# Substitutions in a minibinder against an Elizabethkingia DUF4919 protein

The target is a DUF4919 domain-containing protein from Elizabethkingia.

Target sequence: MKYKSYYLMLLGLLLPLAFSGQQKDLTKAPFECDLLKAYAEPIKGLKFERCEEPKELSQLMTTAYYSVSGKDHARIEKLLREKYKMPKLVPFMGYYETEHGGSGVIRKQEGENGSLYELDVKMSGKMKSGTDPKTGNYTVDSNSDLAEYTVAVSIWEL

Starting binder sequence: MKLTEEQKIALKKALGYEEHEIQHVIYYVLREKGFSEEEIMGILDENPSKEALKNYVKELLRESEQ

In silico complex, binder last:
């Protein structure tokens, strides 16, 4: 049966996609550290750096931090704004950060206890800083390509 | 002070943010409530640490329930 062999090849191609597409339960601790990989989908141009859990009681469960090269920041901002409705980045006190301190929403899931769990995303870019050699005053460079960008993805129990 | 649900959520999330991000949320909420730039910057200057800013956020949330 010559024609049945291509079905086996097709099945082999689909299996990796099926496994990589599964999303873990957003309502059950302990949480995975790379939140995009575990609970959503990886984003090209983001490098996972670390995750942190708050030391104090809060609605924040965990945050994953991702680095972005300066050349990729415009594409990443546009993607997050379009896909997750993240607010645009605006200058505020030496940073480019999401307008009004807002975030995009990647996912929501209701837990068994009735709590709403939310996976959100925000982005910031620390402006390059320096000292004016003539006055000694603190300066920031508003060239958005020179800022250091971070994407933070967090799980909240709201 | 009366807060919208959106403002309350933003303030609750701000408790988990970095200092400059907490400042941004406070700035936004107070601007929406009609505070002047001078008043807001004075408030931020009086709260020069992450812990002080978090305490101010908690006060805003508590007052919103009164």
């Amino acid at each position: 049966m010559k024609y049945k062999s291509y079905y086996l090849m097709l099945l082999g191609l689909l299996l990796p996609l099926a496994f990589s597409g599964q999303q873990k339960d957003l309502t059950k601790a302990p949480f995975e550290c790379d939140l995009l990989k575990a609970y959503a989908e990886p984003i090209k141009g983001l490098k996972f750096e670390r995750c942190e859990e708050p030391k104090e009681l809060s609605q924040l469960m965990t945050t994953a931090y991702y680095s972005v090269s300066g050349k990729d920041h415009a594409r990443i901002e546009k993607l997050l704004r379009e896909k997750y409705k993240m607010p645009k980045l605006v200058p505020f006190m030496g940073y480019y950060e999401t307008e009004h301190g807002g975030s995009g929403v990647i996912r929501k899931q209701e837990g068994e206890n009735g709590s709403l769990y939310e996976l959100d995303v925000k982005m910031s870019g620390k402006m390059k800083s320096g000292t004016d050699p003539k006055t000694g005053n603190y300066t920031v460079d508003s060239n958005s390509d020179l800022a250091e960008y971070t994407v933070a993805v967090s799980i909240w129990e709201l | 002070m009366k807060l919208t649900e959106e403002q309350k959520i933003a303030l609750k999330k701000a408790l988990g943010y970095e200092e400059h991000e907490i400042q941004h949320v406070i700035y936004y909420v107070l601007r929406e409530k009609g505070f002047s730039e001078e008043e807001i910057m004075g408030i931020l200057d009086e709260n020069p640490s992450k812990e002080a800013l978090k305490n101010y956020v908690k006060e805003l949330l508590r007052e919103s329930e009164q």

Every structure and outcome here is a computed prediction, untested by experiment.

1. What does His20Tyr do in the binder's second helix? It is expected to hurt, so the starting design stays. His20 lies against target Tyr95 and hydrogen-bonds to target Glu97. Tyrosine touches both but makes no such bond, which suggests that this position needs a well-placed polar group as well as a ring.

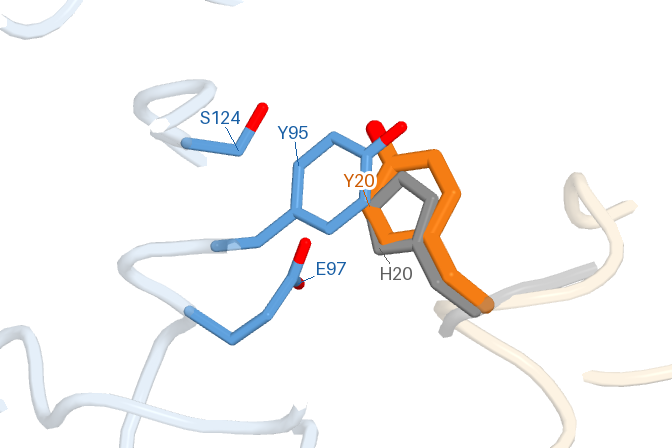
His20Tyr beside target Tyr95 and Glu97, with the old side chain gray, the new one orange and target residues blue. Throughout, dashed lines are the polar contacts of just the one model drawn; some don't hold up in repeat predictions, and the text doesn't count them.

2. What about reversing a charge on the same helix with Glu21Lys? This too should hurt, and it is dropped. Glu21 forms a salt bridge with target Lys122. The lysine pairs with target Glu97 instead, while binder His24 loses its hydrogen bond to that residue. Placing a positive charge beside target Lys122 may cost more than the new pairing returns.

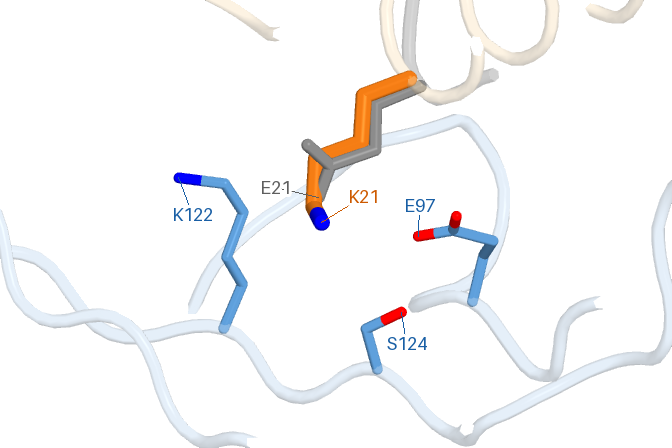
Glu21Lys near target Glu97 and Lys122.

3. How does Lys13Trp + His24Thr fare, spanning the first and second helices? It is expected to hurt badly and is set aside. Lys13 forms salt bridges with target Glu118 and Asp120, and His24 hydrogen-bonds to target Glu97 and the backbone of target His100. The variant cannot be placed reliably on the target, so its contacts are unknown and neither substitution can be singled out.

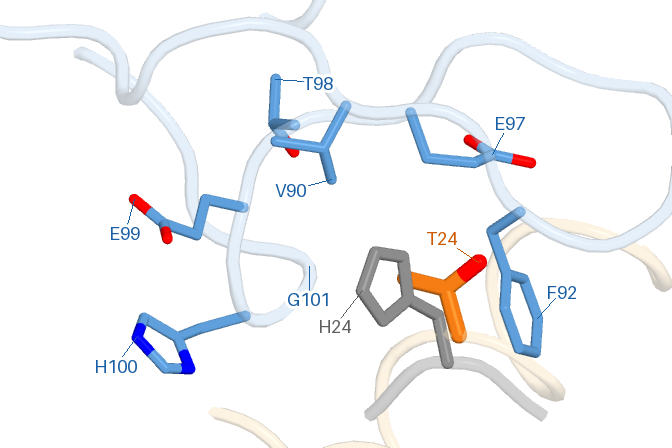
His24Thr among target Phe92, Glu97, Glu99 and His100.

4. And His24Met + Tyr28Ser, both in the second helix? The pair is expected to help and gives the best design so far. Met24 gives up the histidine's hydrogen bonds but still nestles among target Phe92, Glu97, Glu99 and His100. Ser28 keeps the tyrosine's contact with target His100 and adds a hydrogen bond to it, while binder Met41 and Leu44 now reach target Met93. Either substitution, or both, could account for the gain.

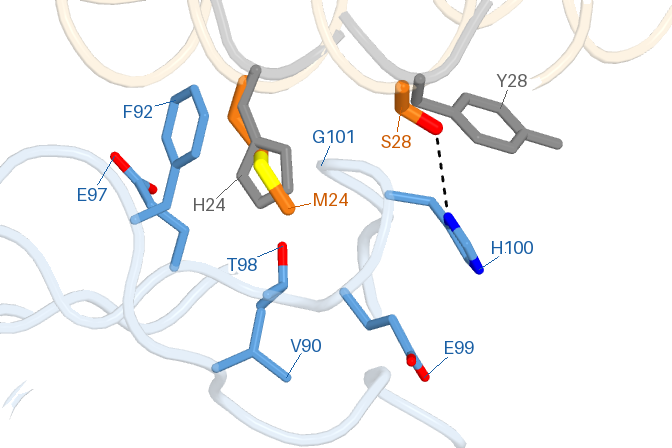
His24Met + Tyr28Ser with target Phe92, Glu97, Glu99 and His100.

5. What follows from Tyr27Arg + Met41Gln, in the second and third helices? Compared with the best design so far, it is predicted to hurt severely and is discarded. Tyr27 rests on target Phe92, and Met41 on target Met93. No dependable arrangement emerges for the variant. Polar replacements plausibly suit this hydrophobic patch poorly, though their effects cannot be separated.

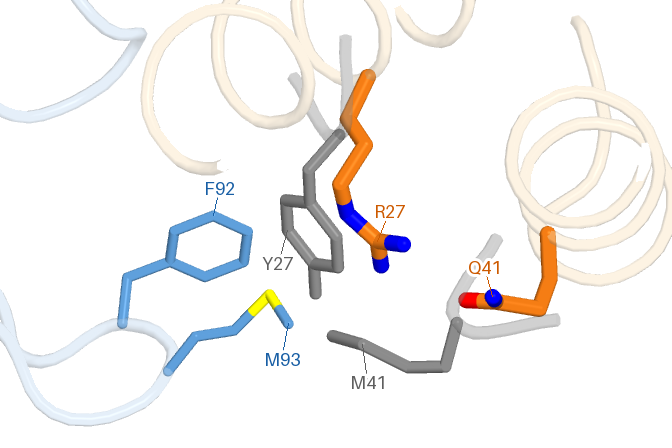
Tyr27Arg + Met41Gln beside target Phe92 and Met93.

6. What does Tyr27Ile do alone? It is expected to hurt, and Tyr27 stays. Isoleucine still touches target Phe92, but a short, branched side chain probably covers that ring less well than tyrosine does. Among other shifts, binder Glu21 moves close to the like-charged target Glu97, and binder Glu18 loses its hydrogen bond to target Tyr65.

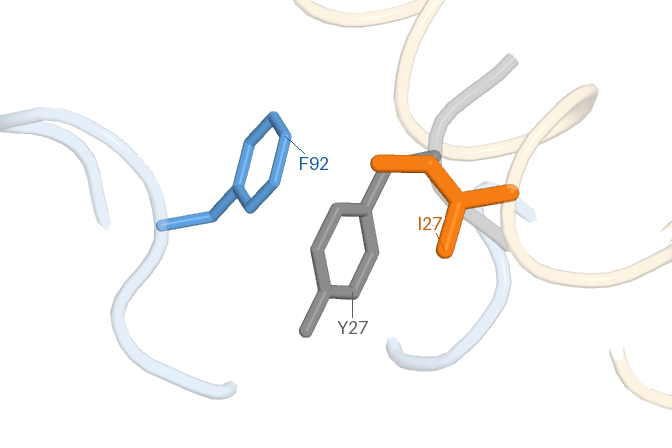
Tyr27Ile next to target Phe92.

7. What happens with Met24Val + Tyr27Ile? This should hurt a great deal, and neither is kept. Ile27 again touches target Phe92, while Val24 retains the methionine's neighbors except target Glu99. Because Tyr27Ile alone does less harm in the same design, the extra cost points to valine, which may be too short for this site.

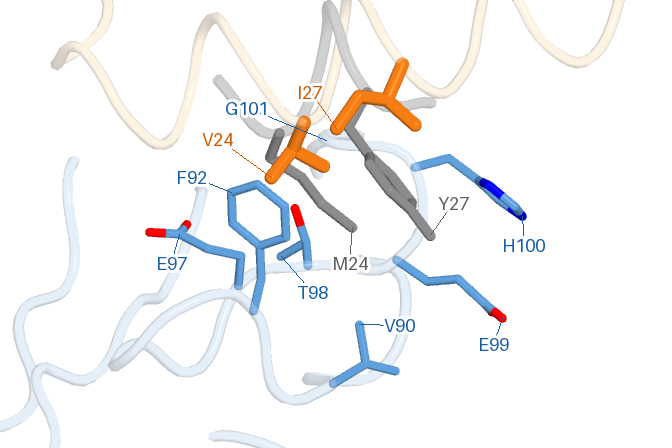
Met24Val + Tyr27Ile with target Phe92, Glu97, Glu99 and His100.

8. How does the third helix take Met41Ile? Little change is expected, so Met41 remains. Isoleucine only grazes target Met93, which methionine lies against, and binder Gln23 loses touch with the same residue. Close packing on target Met93 therefore seems dispensable.

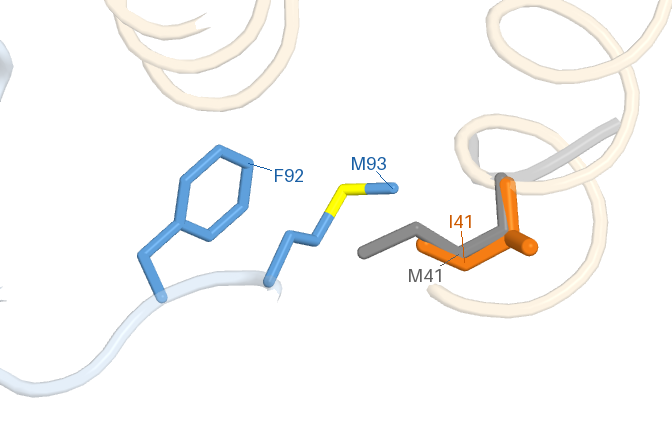
Met41Ile near target Phe92 and Met93.

9. What comes of Val25Arg in the second helix? It is predicted neither to help nor to hurt, and Val25 stays. Valine scarcely reaches target His100 and Gly101, whereas arginine hydrogen-bonds to the backbone of both. The cost of ordering a long side chain and stripping away its water may cancel the benefit.

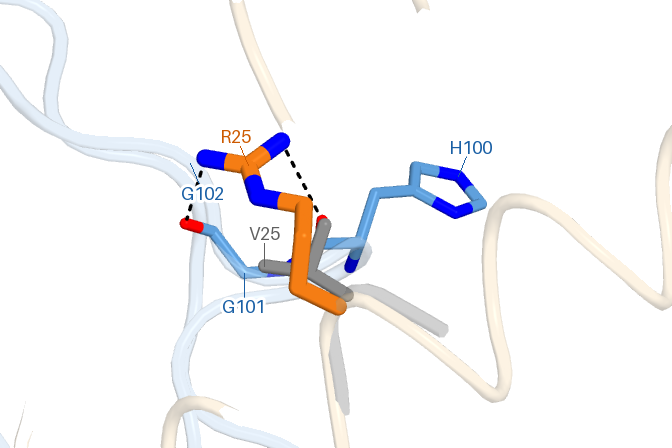
Val25Arg beside target His100, Gly101 and Gly102.

10. What about Gly16Tyr in the first helix? It is expected to help and joins the best design so far. Glycine hardly meets target Leu60 and Trp156, while tyrosine lies against both and against target Ser58. The ring probably buries a largely hydrophobic surface that glycine leaves open, and replacing glycine may also steady the helix.

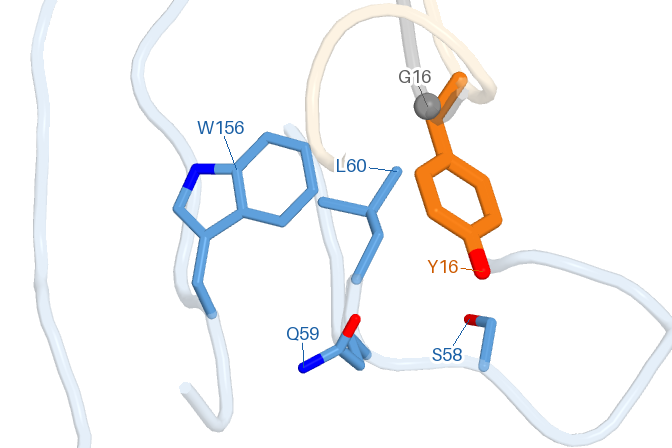
Gly16Tyr with target Ser58, Leu60 and Trp156.

11. Where does Met24Phe lead? The prediction is level with the best design so far, which keeps Met24. Phenylalanine retains the methionine's contacts and also reaches target Val90 and Gly101. However, binder Gln23 leaves target Phe92 and Met93, and binder Ser28 loses its hydrogen bond to target His100. The site apparently accepts a larger hydrophobic group at some expense to its neighbors.

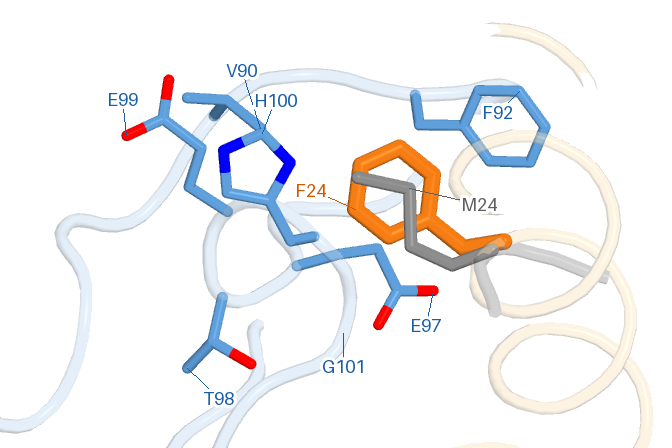
Met24Phe among target Val90, Phe92, Glu97, His100 and Gly101.

12. What does Lys13His do in the first helix? It is likely to hurt and is not adopted. Like lysine, histidine rests on target Trp156, but the salt bridges to target Glu118 and Asp120 disappear. Being shorter and mostly uncharged, it is presumably a poor partner for these acids.

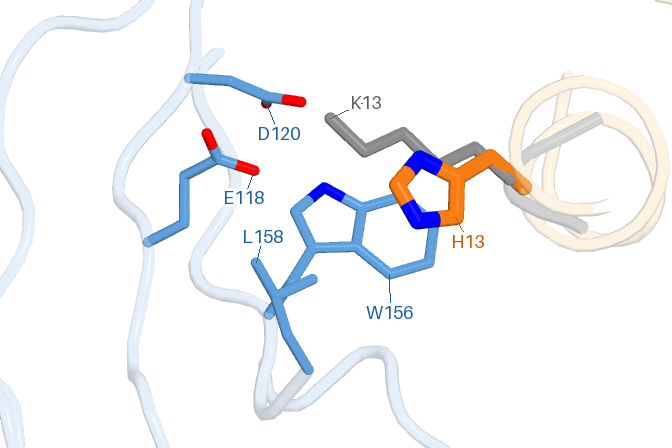
Lys13His near target Glu118, Asp120 and Trp156.

13. What if Glu21Gln removes a charge? No real difference is expected, and Glu21 stays. Glutamate pairs with target Lys122 but sits near the negative target Glu97. Glutamine still touches both, and trades the salt bridge for a hydrogen bond to target Glu97. Lost attraction and relieved repulsion may roughly balance, which would fit the positive charge being the trouble in round 2.

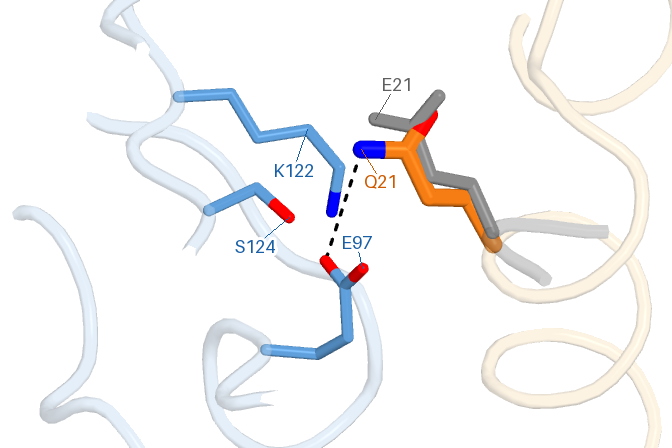
Glu21Gln beside target Glu97 and Lys122.

14. How does Lys13Leu compare? It is expected to hurt greatly, so lysine is retained. Leucine keeps the contact with target Trp156 but cannot pair with target Glu118 or Asp120, and binder Tyr17 loses touch with target Lys122. Hydrophobic contact alone appears unable to replace the charge.

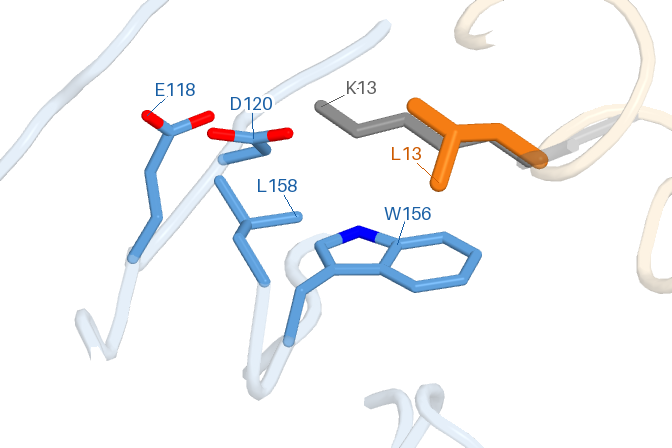
Lys13Leu with target Glu118, Asp120 and Trp156.

15. And Lys13Ala + Tyr27His? The pair should hurt markedly and is left behind. Alanine loses the lysine's salt bridges and only brushes target Trp156, while His27 sits on target Phe92 as tyrosine does. Rounds 12 and 14 make position 13 the likely cause, but the smaller ring at position 27 may contribute.

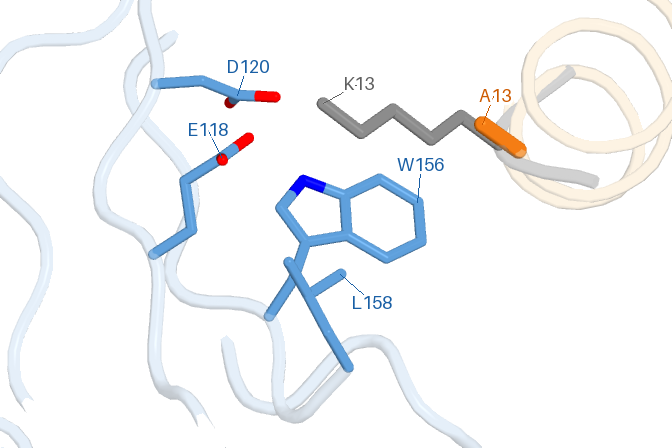
Lys13Ala beside target Glu118, Asp120 and Trp156.

16. What results from Gln23Met + Pro48Glu, in the second helix and a loop? It is predicted to make little difference, and neither is carried forward. Met23 touches target Phe92 and Met93 just as glutamine does, and position 48 has no lasting target contact with either side chain. The interface looks much the same.

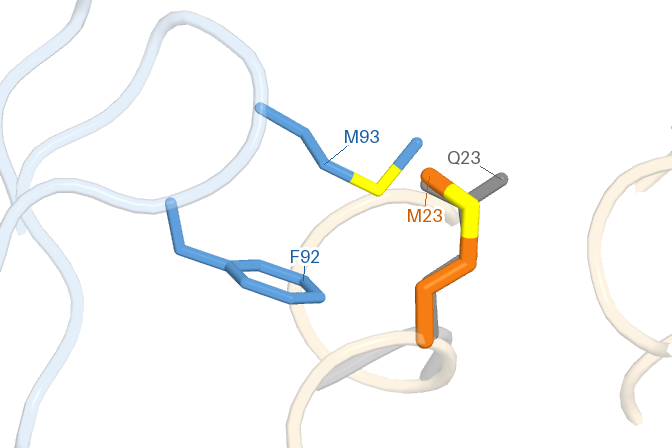
Gln23Met near target Phe92 and Met93.

17. How does Lys13Phe + Ser28Asn fare? It is expected to hurt substantially and is dropped. Phe13 lies against target Trp156 and Leu158 but forms no salt bridges, whereas Asn28 preserves the serine's hydrogen bond to target His100. The lost charge is again the likelier explanation, although this round does not isolate it.

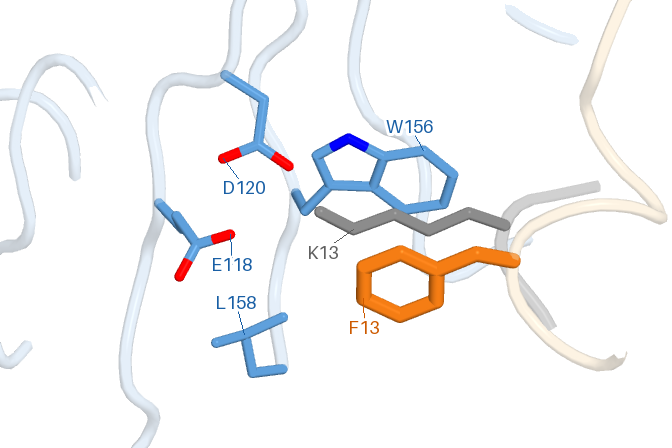
Lys13Phe with target Glu118, Asp120, Trp156 and Leu158.

18. What does Ala10Leu + Gln23Ile do, in the first and second helices? It is expected to help, and both are kept. Ala10 has no steady target contact, while Leu10 just skims the target loop from His100 to Gly102. Ile23 keeps the glutamine's contact with target Phe92 but not Met93, and binder Ser28 loses its hydrogen bond to target His100. These contacts do not explain the gain, and neither substitution can take the credit alone.

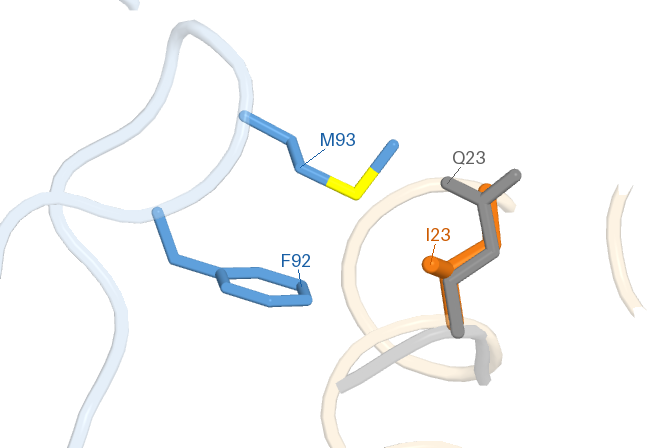
Gln23Ile beside target Phe92 and Met93.

The best design overall carries Ala10Leu + Gly16Tyr + Gln23Ile + His24Met + Tyr28Ser. It is predicted to be far better than the start, with a confidently modelled interface.

Final binder sequence: MKLTEEQKILLKKALYYEEHEIIMVIYSVLREKGFSEEEIMGILDENPSKEALKNYVKELLRESEQ

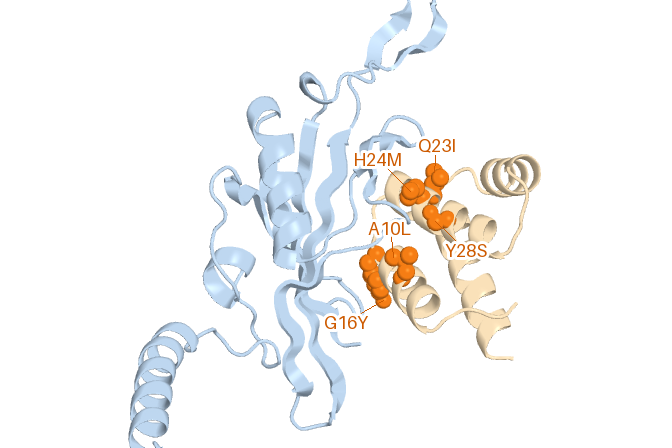
The whole final complex, with the target pale blue, the binder pale orange and side chains that differ from the start as orange spheres.

What, then, does this target want from a binder? The predictions most consistently favor lysine at binder position 13, facing target Glu118 and Asp120. They also favor tyrosine at 16, against target Leu60 and Trp156, and tyrosine at 27, on target Phe92. Histidine at 20, hydrogen-bonded to target Glu97, is preferred over tyrosine. Position 24 suits a sizeable hydrophobic residue, methionine or phenylalanine, and position 21 accepts glutamate or glutamine. Binder Leu10, Ile23 and Ser28 are supported only as members of pairs, and binder Tyr17 touches target Lys122 and Trp156 but is never varied.

The predictions argue against removing the charge at 13, putting lysine at 21, or using valine at 24 or isoleucine at 27. Extra contacts do not guarantee a predicted gain, as Arg25 and Phe24 show, so each should be weighed against what it may cost.